Q: What is the target here?

A: It is FliL, a flagellar protein from Alteromonadaceae; the stretch used may be a single domain of it. FliL proteins are associated with the bacterial flagellar motor. The binder is a minibinder of 66 residues.

Q: These are the two starting sequences.
Target: MLKGFLLVSVAVWLLATPELGHAQDEATRPTYAYVGLEPDIVTNYAGDNSNKLGYVRVTIEMMVADPSKILSIEHHMPLLRATAIEVFGAQPEDKIRSLTGREDIRRLLLQKFKDIMKRETGEDVIENIIFTKYLRQGG
Starting binder: MSKDEKGFEKFLKRILKQYKENKDYDKDDVLYTFLQASQMAKKHPGYFLKIFKKYAKEFIKILKKQ

A model of the two together, with the target as the first chain:
């Protein structure tokens, strides 16, 4: 029900929005690059079934507003990766399994990535993150 | 078309190719990626909306599959 509502809502928005009248955007457009956090994050979580461990496999893409900062992100990749593993490893199963929990985790991780880059480089370089693959097994 | 348009378009093309060629994904993954891309189009209307609409059909096709 919720997933169908979200899909319909985006479809209605697409149909309702005109494509005209945006010439001013060219002068102020943000430049974006997308950097993958490689390799995929694979980590355990404790499932409701005490005989089995659950696994989650997540592909994370980082959206960077300034492409000149890509080398800085790549330099700190081990720290960002370790943080992602820590965040997912701390999540309860019901949060990992739900759509709202997945969004909560994304927002938490985004904030931690922003904090790391600000601490390490003096500026917030990561605009957003996207989970493009999010596979669960067990639990 | 500017270089920043290519960045967002390049990402959408790449992720759609991965979803088409790799069956190692959940419909929820495709839906979430689609929603995140739509939020980008909302935050940055103009070129990003144009690019998003160009590829939206492919996302919807994948989501309609059983």
């Amino acid at each position: 029900m919720l997933k169908g509502f979200l899909l319909v809502s985006v479809a209605v928005w697409l149909l309702a929005t005109p494509e005209l009248g945006h010439a001013q955007d060219e002068a102020t457009r943000p430049t974006y690059a997308y950097v993958g956090l490689e390799p995929d994050i694979v980590t355990n979580y404790a499932g409701d079934n005490s005989n089995k461990l659950g696994y989650v496999r997540v592909t994370i893409e980082m959206m960077v507003a300034d492409p000149s900062k890509i080398l800085s992100i790549e330099h700190h990749m081990p720290l960002l990766r370790a943080t992602a593993i820590e965040v997912f490893g701390a999540q309860p199963e019901d949060k990992i399994r739900s759509l709202t929990g997945r969004e909560d985790i994304r927002r938490l991780l985004l904030q931690k990535f922003k904090d790391i880059m600000k601490r390490e480089t003096g500026e917030d370089v990561i605009e957003n993150i996207i989970f493009t693959k999010y596979l669960r097994q067990g639990g | 078309m500017s270089k920043d348009e290519k960045g967002f378009e390049k990402f959408l093309k790449r992720i759609l190719k991965q979803y088409k060629e790799n069956k190692d994904y959940d419909k929820d993954d495709v839906l979430y990626t689609f929603l995140q891309a739509s939020q980008m189009a909302k935050k940055h209307p103009g070129y990003f909306l144009k690019i998003f609409k160009k590829y939206a059909k492919e996302f919807i096709k994948i989501l309609k599959k059983q």
Where on the target does the binder sit?

A: On a mixed surface. One part is a run from Arg29 to Tyr34, loop leading into strand. Beside it lie strand residues Glu61 and Met63 and the strand stretch from Glu127 to Leu135. Helix residues such as Ile70, Leu99 and Arg102 complete the site, so it offers aromatic rings, greasy patches and charges of both signs. All structures and binding effects discussed here are computed estimates, not measurements, and only experiments could confirm them.

Q: Take the first edit, glutamine 18 to lysine, in binder helix 1. Should I expect it to leave binding intact, or change it?

A: Change it, for the better, and by a large predicted margin; it becomes the current lead. The starting binder has no reliable modelled placement, so there are no old contacts to compare. In the variant, binder Lys18 forms a salt bridge with target Glu38. Opposite charges attract, which may contribute, though one contact hardly explains so large a shift.

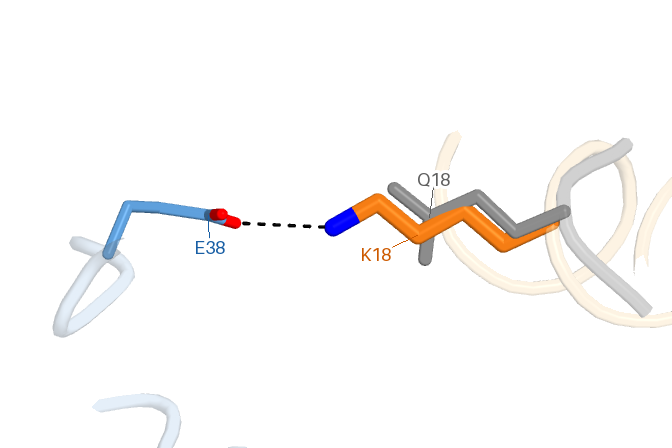
Glutamine 18 to lysine, with the old side chain in gray, the new one in orange and target Glu38 in blue. The close-ups each come from a single predicted structure, whose polar contacts are dashed; the text follows the consensus of the predictions, so the two can differ.

Q: Next, glycine 7 to lysine, in the loop before helix 1. Helps, hurts, or neutral?

A: Hurts, severely, by prediction, so the lead stays as it was. In the lead, binder Gly7 sits loosely near target Tyr32 and Tyr34. With lysine, the model no longer settles on a dependable pose, so there are no new contacts to read. Perhaps this spot has trouble accommodating a side chain where glycine has none.

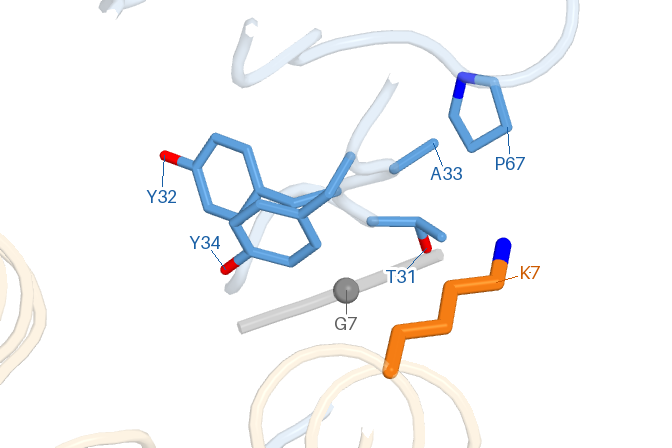
Glycine 7 to lysine, near target Thr31, Tyr32, Ala33, Tyr34 and Pro67.

Q: Now three edits together: serine 38 to alanine and lysine 42 to glutamate in helix 2, and proline 45 to lysine in the loop after it. Which direction would binding move?

A: Downward, most likely, and a long way; the variant is not carried forward. In the lead, binder Ser38 is lightly in touch with target Val10 and Trp13, Lys42 rests against Trp13, and Pro45 is near Leu20. The triple variant gives no trustworthy pose. Nothing here separates the three edits, so none can be singled out for blame.

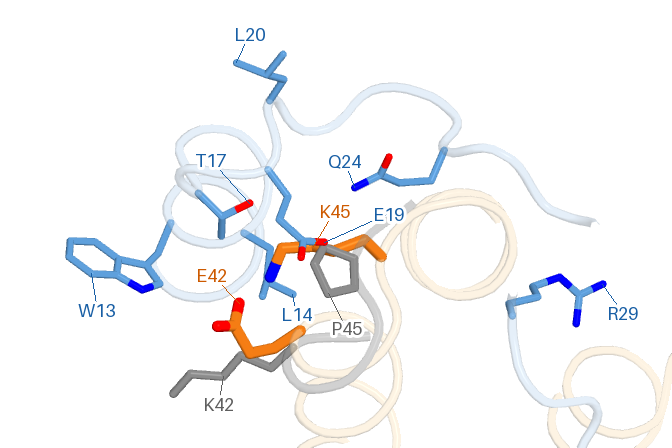
Lysine 42 to glutamate and proline 45 to lysine, with target Trp13, Leu14, Leu20 and neighboring residues.

Q: How does lysine 3 to proline, near the start of the binder, fare against the current lead?

A: It is predicted to fare worse, and the lead stands. Binder Lys3 makes only light contact with target Thr31, and Pro3 makes no lasting one. Two contacts elsewhere also go: binder Lys6 against target Ile70, and binder Asp28 against target Lys3. Proline lacks lysine's long, charged side chain, which may be part of the loss.

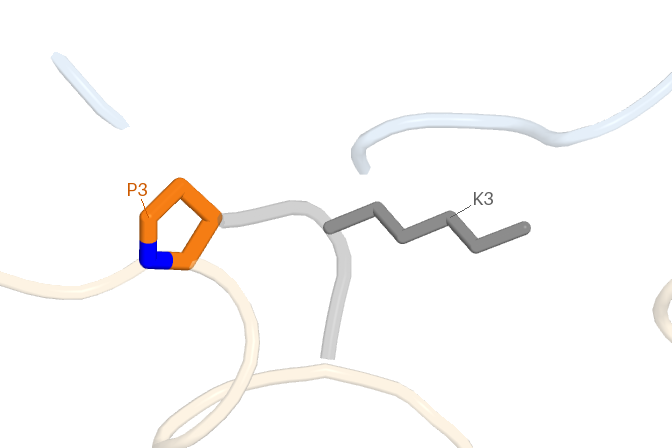
Lysine 3 to proline, with the old binder laid onto the new pose and no target residue close enough to be drawn.

Q: Should I expect glutamine 36 to histidine, in helix 2, to leave binding intact, or change it?

A: Change it, for the better, according to the prediction; this variant is the new lead. Binder Gln36 hydrogen-bonds to target Asn128 and lies against Ile130. His36 keeps Ile130 but hydrogen-bonds to Tyr34 instead and rests against it too. An aromatic ring that can also hydrogen-bond plausibly suits a tyrosine. Elsewhere, binder Asp28 gains target Leu99, while Phe11 loses Ile130.

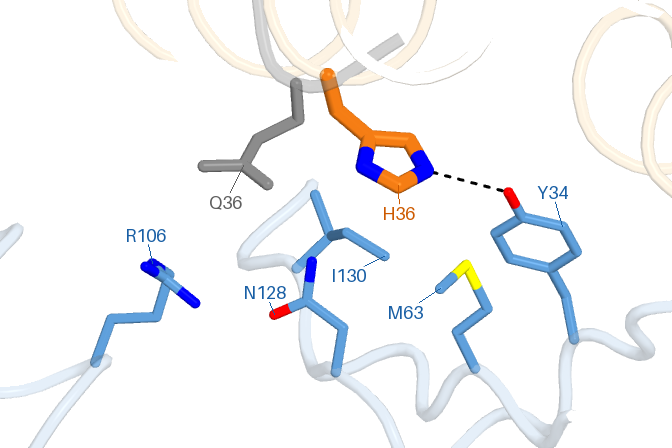
Glutamine 36 to histidine, with target Tyr34, Met63, Arg106, Asn128 and Ile130.

Q: Tyrosine 19 to glutamine, in helix 1: helps, hurts, or neutral?

A: Hurts, by prediction, and the edit is dropped. Both side chains hydrogen-bond to the backbone of target Thr132, so that bond can't explain the drop. Binder Tyr25 even gains Thr132 and Lys133, while Phe48 swaps target Pro30 for Arg29. The loss of an aromatic ring may matter, but the contacts don't show how.

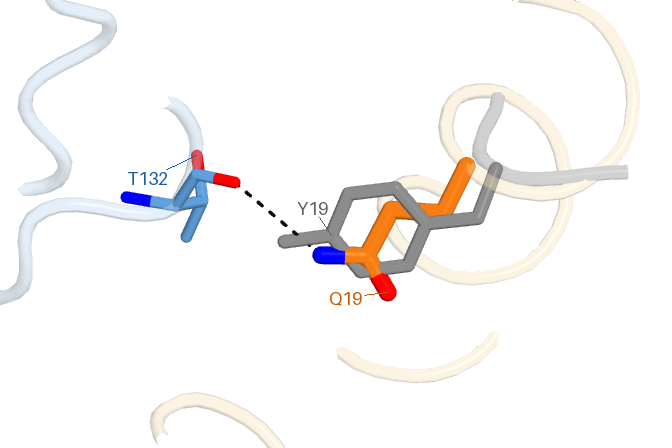
Tyrosine 19 to glutamine, beside target Thr132.

Q: If the lead acquires aspartate 29 to phenylalanine, in helix 2, which direction would binding move?

A: Downward, most likely, and far; the lead is unchanged. Binder Asp29 has a salt bridge with target Arg102, a side-chain hydrogen bond to the backbone of Tyr134, and contact with Thr132, Lys133 and Tyr134. Phe29 only rests against Arg102, Phe131 and Tyr134. Neighboring Asp26 picks up a salt bridge with Arg102 and a backbone hydrogen bond to Tyr134, apparently without making up the difference. Phenylalanine has no charge to offer an arginine, a likely reason.

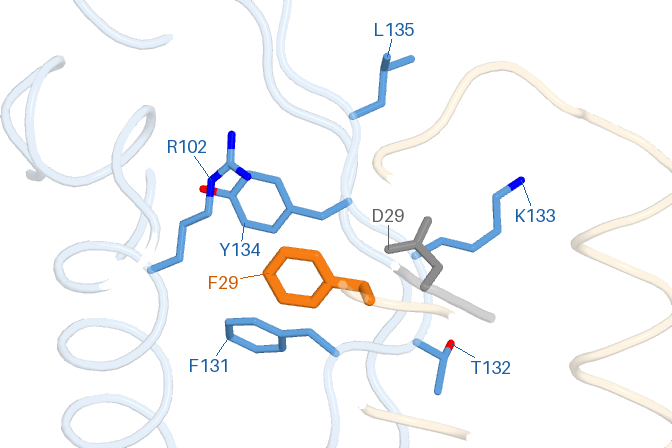
Aspartate 29 to phenylalanine, with target Arg102, Phe131, Thr132, Lys133, Tyr134 and Leu135.

Q: How does leucine 49 to phenylalanine, in helix 3, fare against the lead?

A: About equally, in the prediction, so the lead is kept. Binder Leu49 touches target Thr17, and Phe49 holds no lasting contact. Binder Lys53 also loses Leu14, while His36 gains Met63. A flat result suggests that the leucine's contact with Thr17 counts for little.

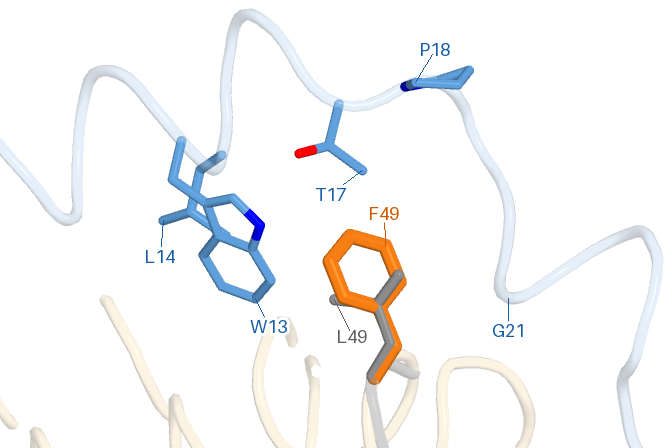
Leucine 49 to phenylalanine, near target Trp13, Leu14, Thr17, Pro18 and Gly21.

Q: Should I expect aspartate 26 to threonine, in the loop before helix 2, to change binding?

A: Yes, for the better, as modelled, and the lead now carries Thr26. The local picture hardly moves: Asp26 lies loosely near target Tyr134, Leu135 and Arg136, and Thr26 near the first two. Elsewhere, binder Lys53 shifts from target Leu14 to Leu15, Asp29 loses its packing against Tyr134, and Phe34 loses Val10. These contacts don't explain the gain.

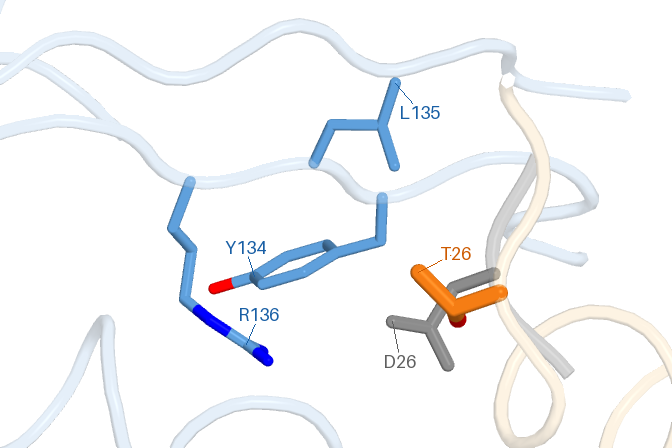
Aspartate 26 to threonine, with target Tyr134, Leu135 and Arg136.

Q: Three more edits at once: lysine 6 to tryptophan and threonine 26 to tyrosine, both in loops, with histidine 36 to tryptophan in helix 2. Helps, hurts, or neutral?

A: Hurts, with a large predicted drop, and all three are discarded. In the lead, binder Lys6 lies against target Ala33 and Ile70 and makes a backbone hydrogen bond to Tyr34. Thr26 is loosely placed near Tyr134 and Leu135, and His36 has its hydrogen bond to Tyr34. The variant has no reliable pose. Three bulky aromatics arriving together may be too much to fit, but no single one can be held responsible.

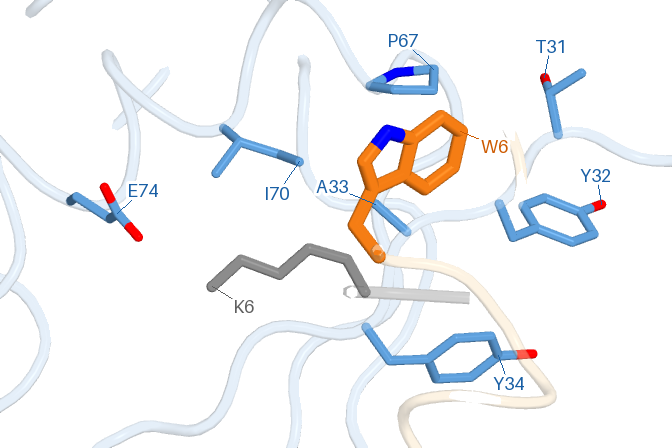
Lysine 6 to tryptophan, with target Tyr32, Ala33, Tyr34, Ile70 and nearby residues.

Q: Which direction would binding move with asparagine 22 to glutamate, in the loop after helix 1?

A: Probably nowhere; the prediction stays flat, and the edit is not kept. Asn22 has no lasting contact, whereas Glu22 forms a salt bridge with target Lys133, a natural pairing of charges. In the same model, binder Lys18 loses its salt bridge with Glu38, Tyr32 loses Arg102 and Leu49 loses Glu19. The gain and losses may roughly cancel.

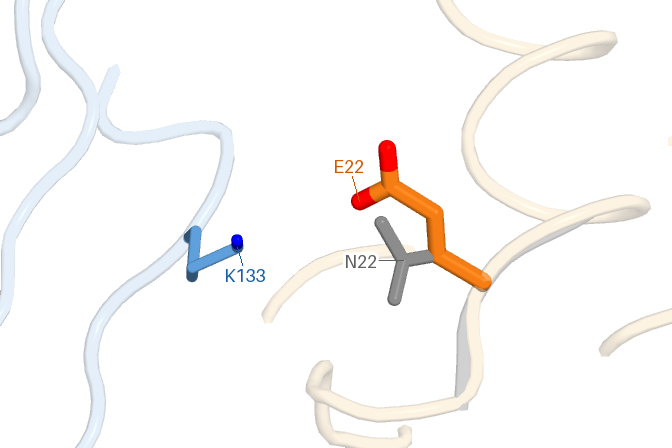
Asparagine 22 to glutamate, with target Lys133.

Q: Another triple: lysine 18 to isoleucine in helix 1, with phenylalanine 48 to tyrosine and leucine 49 to valine in helix 3. How does it fare?

A: Better, by prediction, and all three edits join the lead. Ile18 gives up the salt bridge with target Glu38, and Val49 gives up Leu14, Thr17 and Glu19. Phe48 had rested against target Pro30 and Tyr32; Tyr48 stays against Pro30 and its side chain hydrogen-bonds to the backbone of both. That added polar contact may help, but the edits came together, so the credit can't be assigned. Three contacts elsewhere are lost: binder Lys6 with Ala33, Asp28 with target Lys3, and Tyr32 with Arg102.

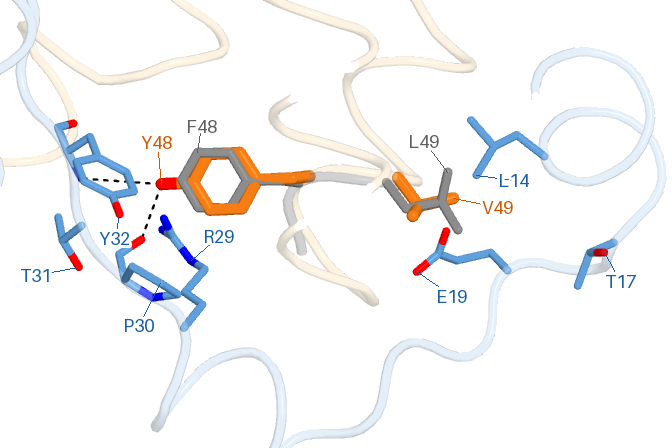
Phenylalanine 48 to tyrosine and leucine 49 to valine, with target Leu14, Thr17, Glu19, Pro30, Tyr32 and neighbors.

Q: Back to position 7, now glycine to tyrosine. Does binding stay intact, or change?

A: It changes, for the worse, in the prediction, and glycine stays. Tyr7 does gain contact with target Thr31, Ala33 and Pro67. But binder Lys6 loses its backbone hydrogen bond to Tyr34, and His44 loses both its hydrogen bond to Tyr32 and its contact with Pro30, moving to Arg29. Binder Asp4 gains Thr31 and Ile15 gains Glu61. The new side chain's bulk may disturb its surroundings more than its contacts repay.

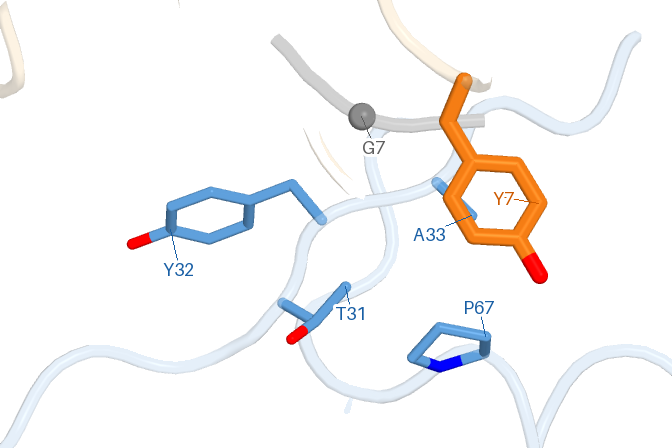
Glycine 7 to tyrosine, with target Thr31, Tyr32, Ala33 and Pro67.

Q: Histidine 44 to tyrosine, in the loop between helices 2 and 3: helps, hurts, or neutral?

A: Hurts, by prediction, so histidine stays. Both side chains rest against target Pro30 and Tyr32, but only His44 hydrogen-bonds to Tyr32. Nearby, binder Asp4 loses its salt bridge with Arg29, and Tyr48 loses Pro30 and its bond to the backbone of Tyr32. New contacts appear from binder Leu31 to target Leu7, Lys43 to Glu127 (a salt bridge) and Val49 to Glu19. Losing polar contacts around Arg29 to Tyr32 is a plausible cause.

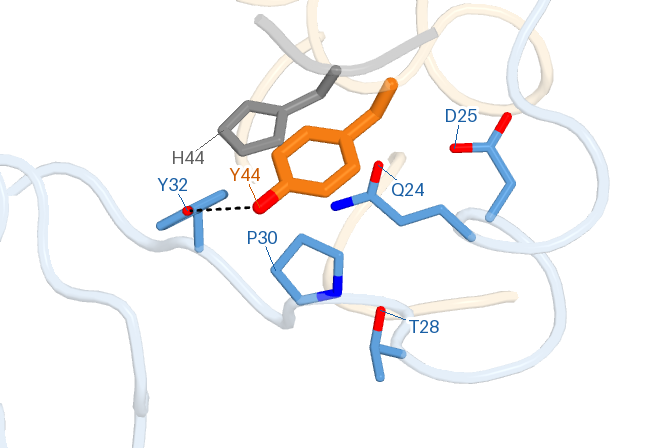
Histidine 44 to tyrosine, with target Gln24, Asp25, Thr28, Pro30 and Tyr32.

Q: And lysine 57 to aspartate, in helix 3: which way does binding move?

A: Probably nowhere; the predicted binding is flat, and the lead keeps its lysine. Neither side chain has a lasting contact with the target. Even a reversal of charge seems to matter little at a position away from the interface.

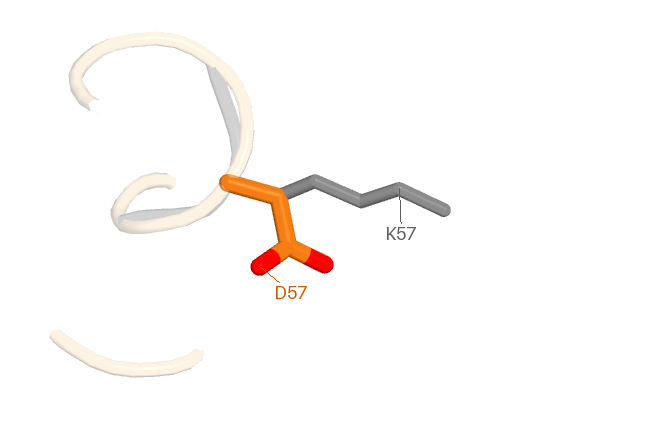
Lysine 57 to aspartate, with no target residue close enough to be drawn.

Q: How does methionine 40 to phenylalanine, in helix 2, fare against the lead?

A: Much worse, by prediction, and methionine stays. Yet both side chains rest against target Tyr32 and Met63. Binder Asp28 even gains a salt bridge with target Lys3, Leu31 touches that lysine, and Phe34 reaches Leu7. The one listed loss is Tyr48's hydrogen bond to the backbone of Tyr32, which seems too little for so large a drop. A stiffer ring may fit less well than flexible methionine, but the contacts don't settle it.

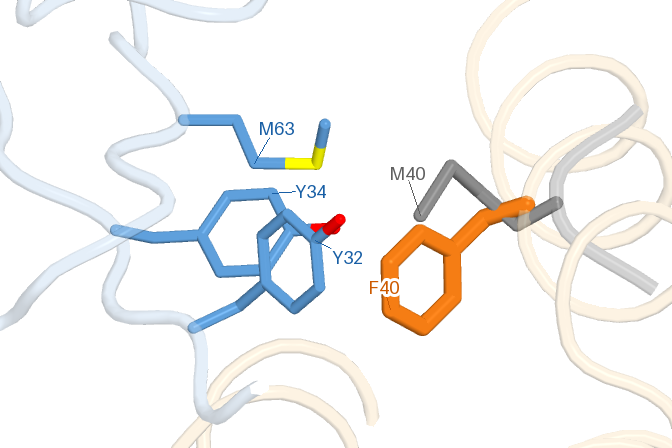
Methionine 40 to phenylalanine, with target Tyr32, Tyr34 and Met63.

Q: Position 29 again, aspartate to tryptophan. Should I expect a change?

A: Yes, for the worse, and a large one by prediction; aspartate stays. Trp29 rests against target Arg102 and Tyr134, but the salt bridge with Arg102 and the hydrogen bond to the backbone of Tyr134 are gone. Binder Asp4 and Asp24 also lose their salt bridges with Arg29 and Lys133, while Lys6 gains Ala33. As with phenylalanine here, an uncharged ring probably can't replace the acid.

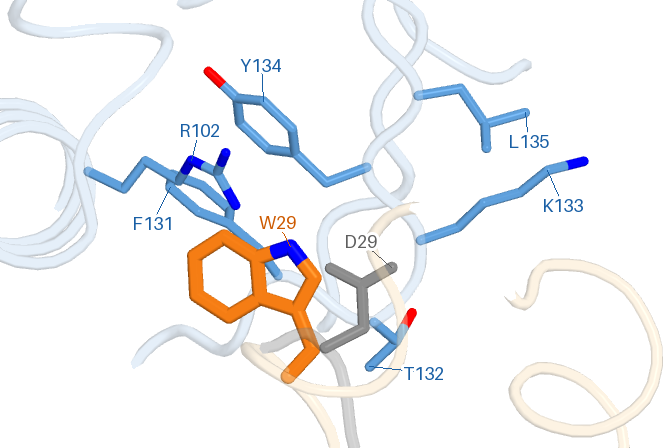
Aspartate 29 to tryptophan, with target Arg102, Phe131, Thr132, Lys133, Tyr134 and Leu135.

Q: That was the last edit. Which design ends up best?

A: The lead with Ile18, Thr26, His36, Tyr48 and Val49, predicted to bind far better than the starting binder.
Final binder: MSKDEKGFEKFLKRILKIYKENKDYTKDDVLYTFLHASQMAKKHPGYYVKIFKKYAKEFIKILKKQ

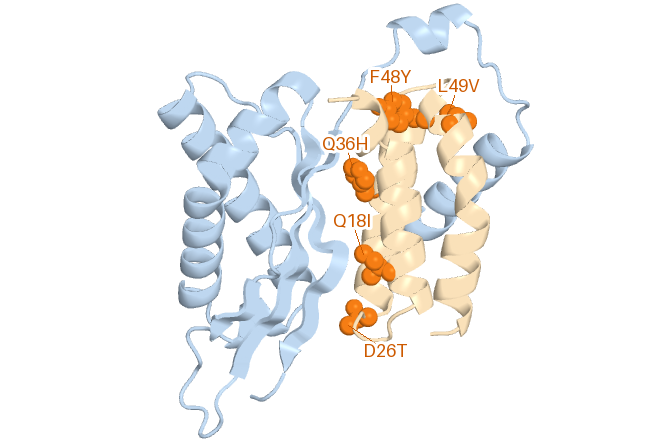
The whole final complex, with the target in pale blue, the binder in pale orange and the side chains that differ from the start as orange spheres.

Q: So what does this target want from a binder?

A: The predictions favor an acid at binder position 29, facing target Arg102 and the backbone of Tyr134; both aromatic replacements cost a great deal. They favor histidine at 36 over glutamine, beside Tyr34 and Ile130, and histidine at 44, where it can hydrogen-bond to Tyr32. Methionine suits 40, against Tyr32 and Met63, better than phenylalanine does. Tyrosine at 19 beats glutamine, though the contacts don't say why, and lysine at 3 beats proline.

Tyrosine at 48 looks useful against Pro30 and Tyr32, but it arrived with two other edits, so its own share is unknown. Threonine at 26 is favored over aspartate, again without a clear cause. In the final model, Asp4 with Arg29, Arg14 with Glu61 and Asp24 with Lys133 also pair opposite charges, and Phe8 and Phe11 cover Tyr34; none of these five was edited directly.

What to avoid is a side chain at glycine 7, since both tried there did harm, and aromatic bulk in place of a residue that already makes polar contacts. A new salt bridge at the edge is no guarantee either: the one from Glu22 brought no predicted gain, and the one from Lys18 was given up in a variant that improved.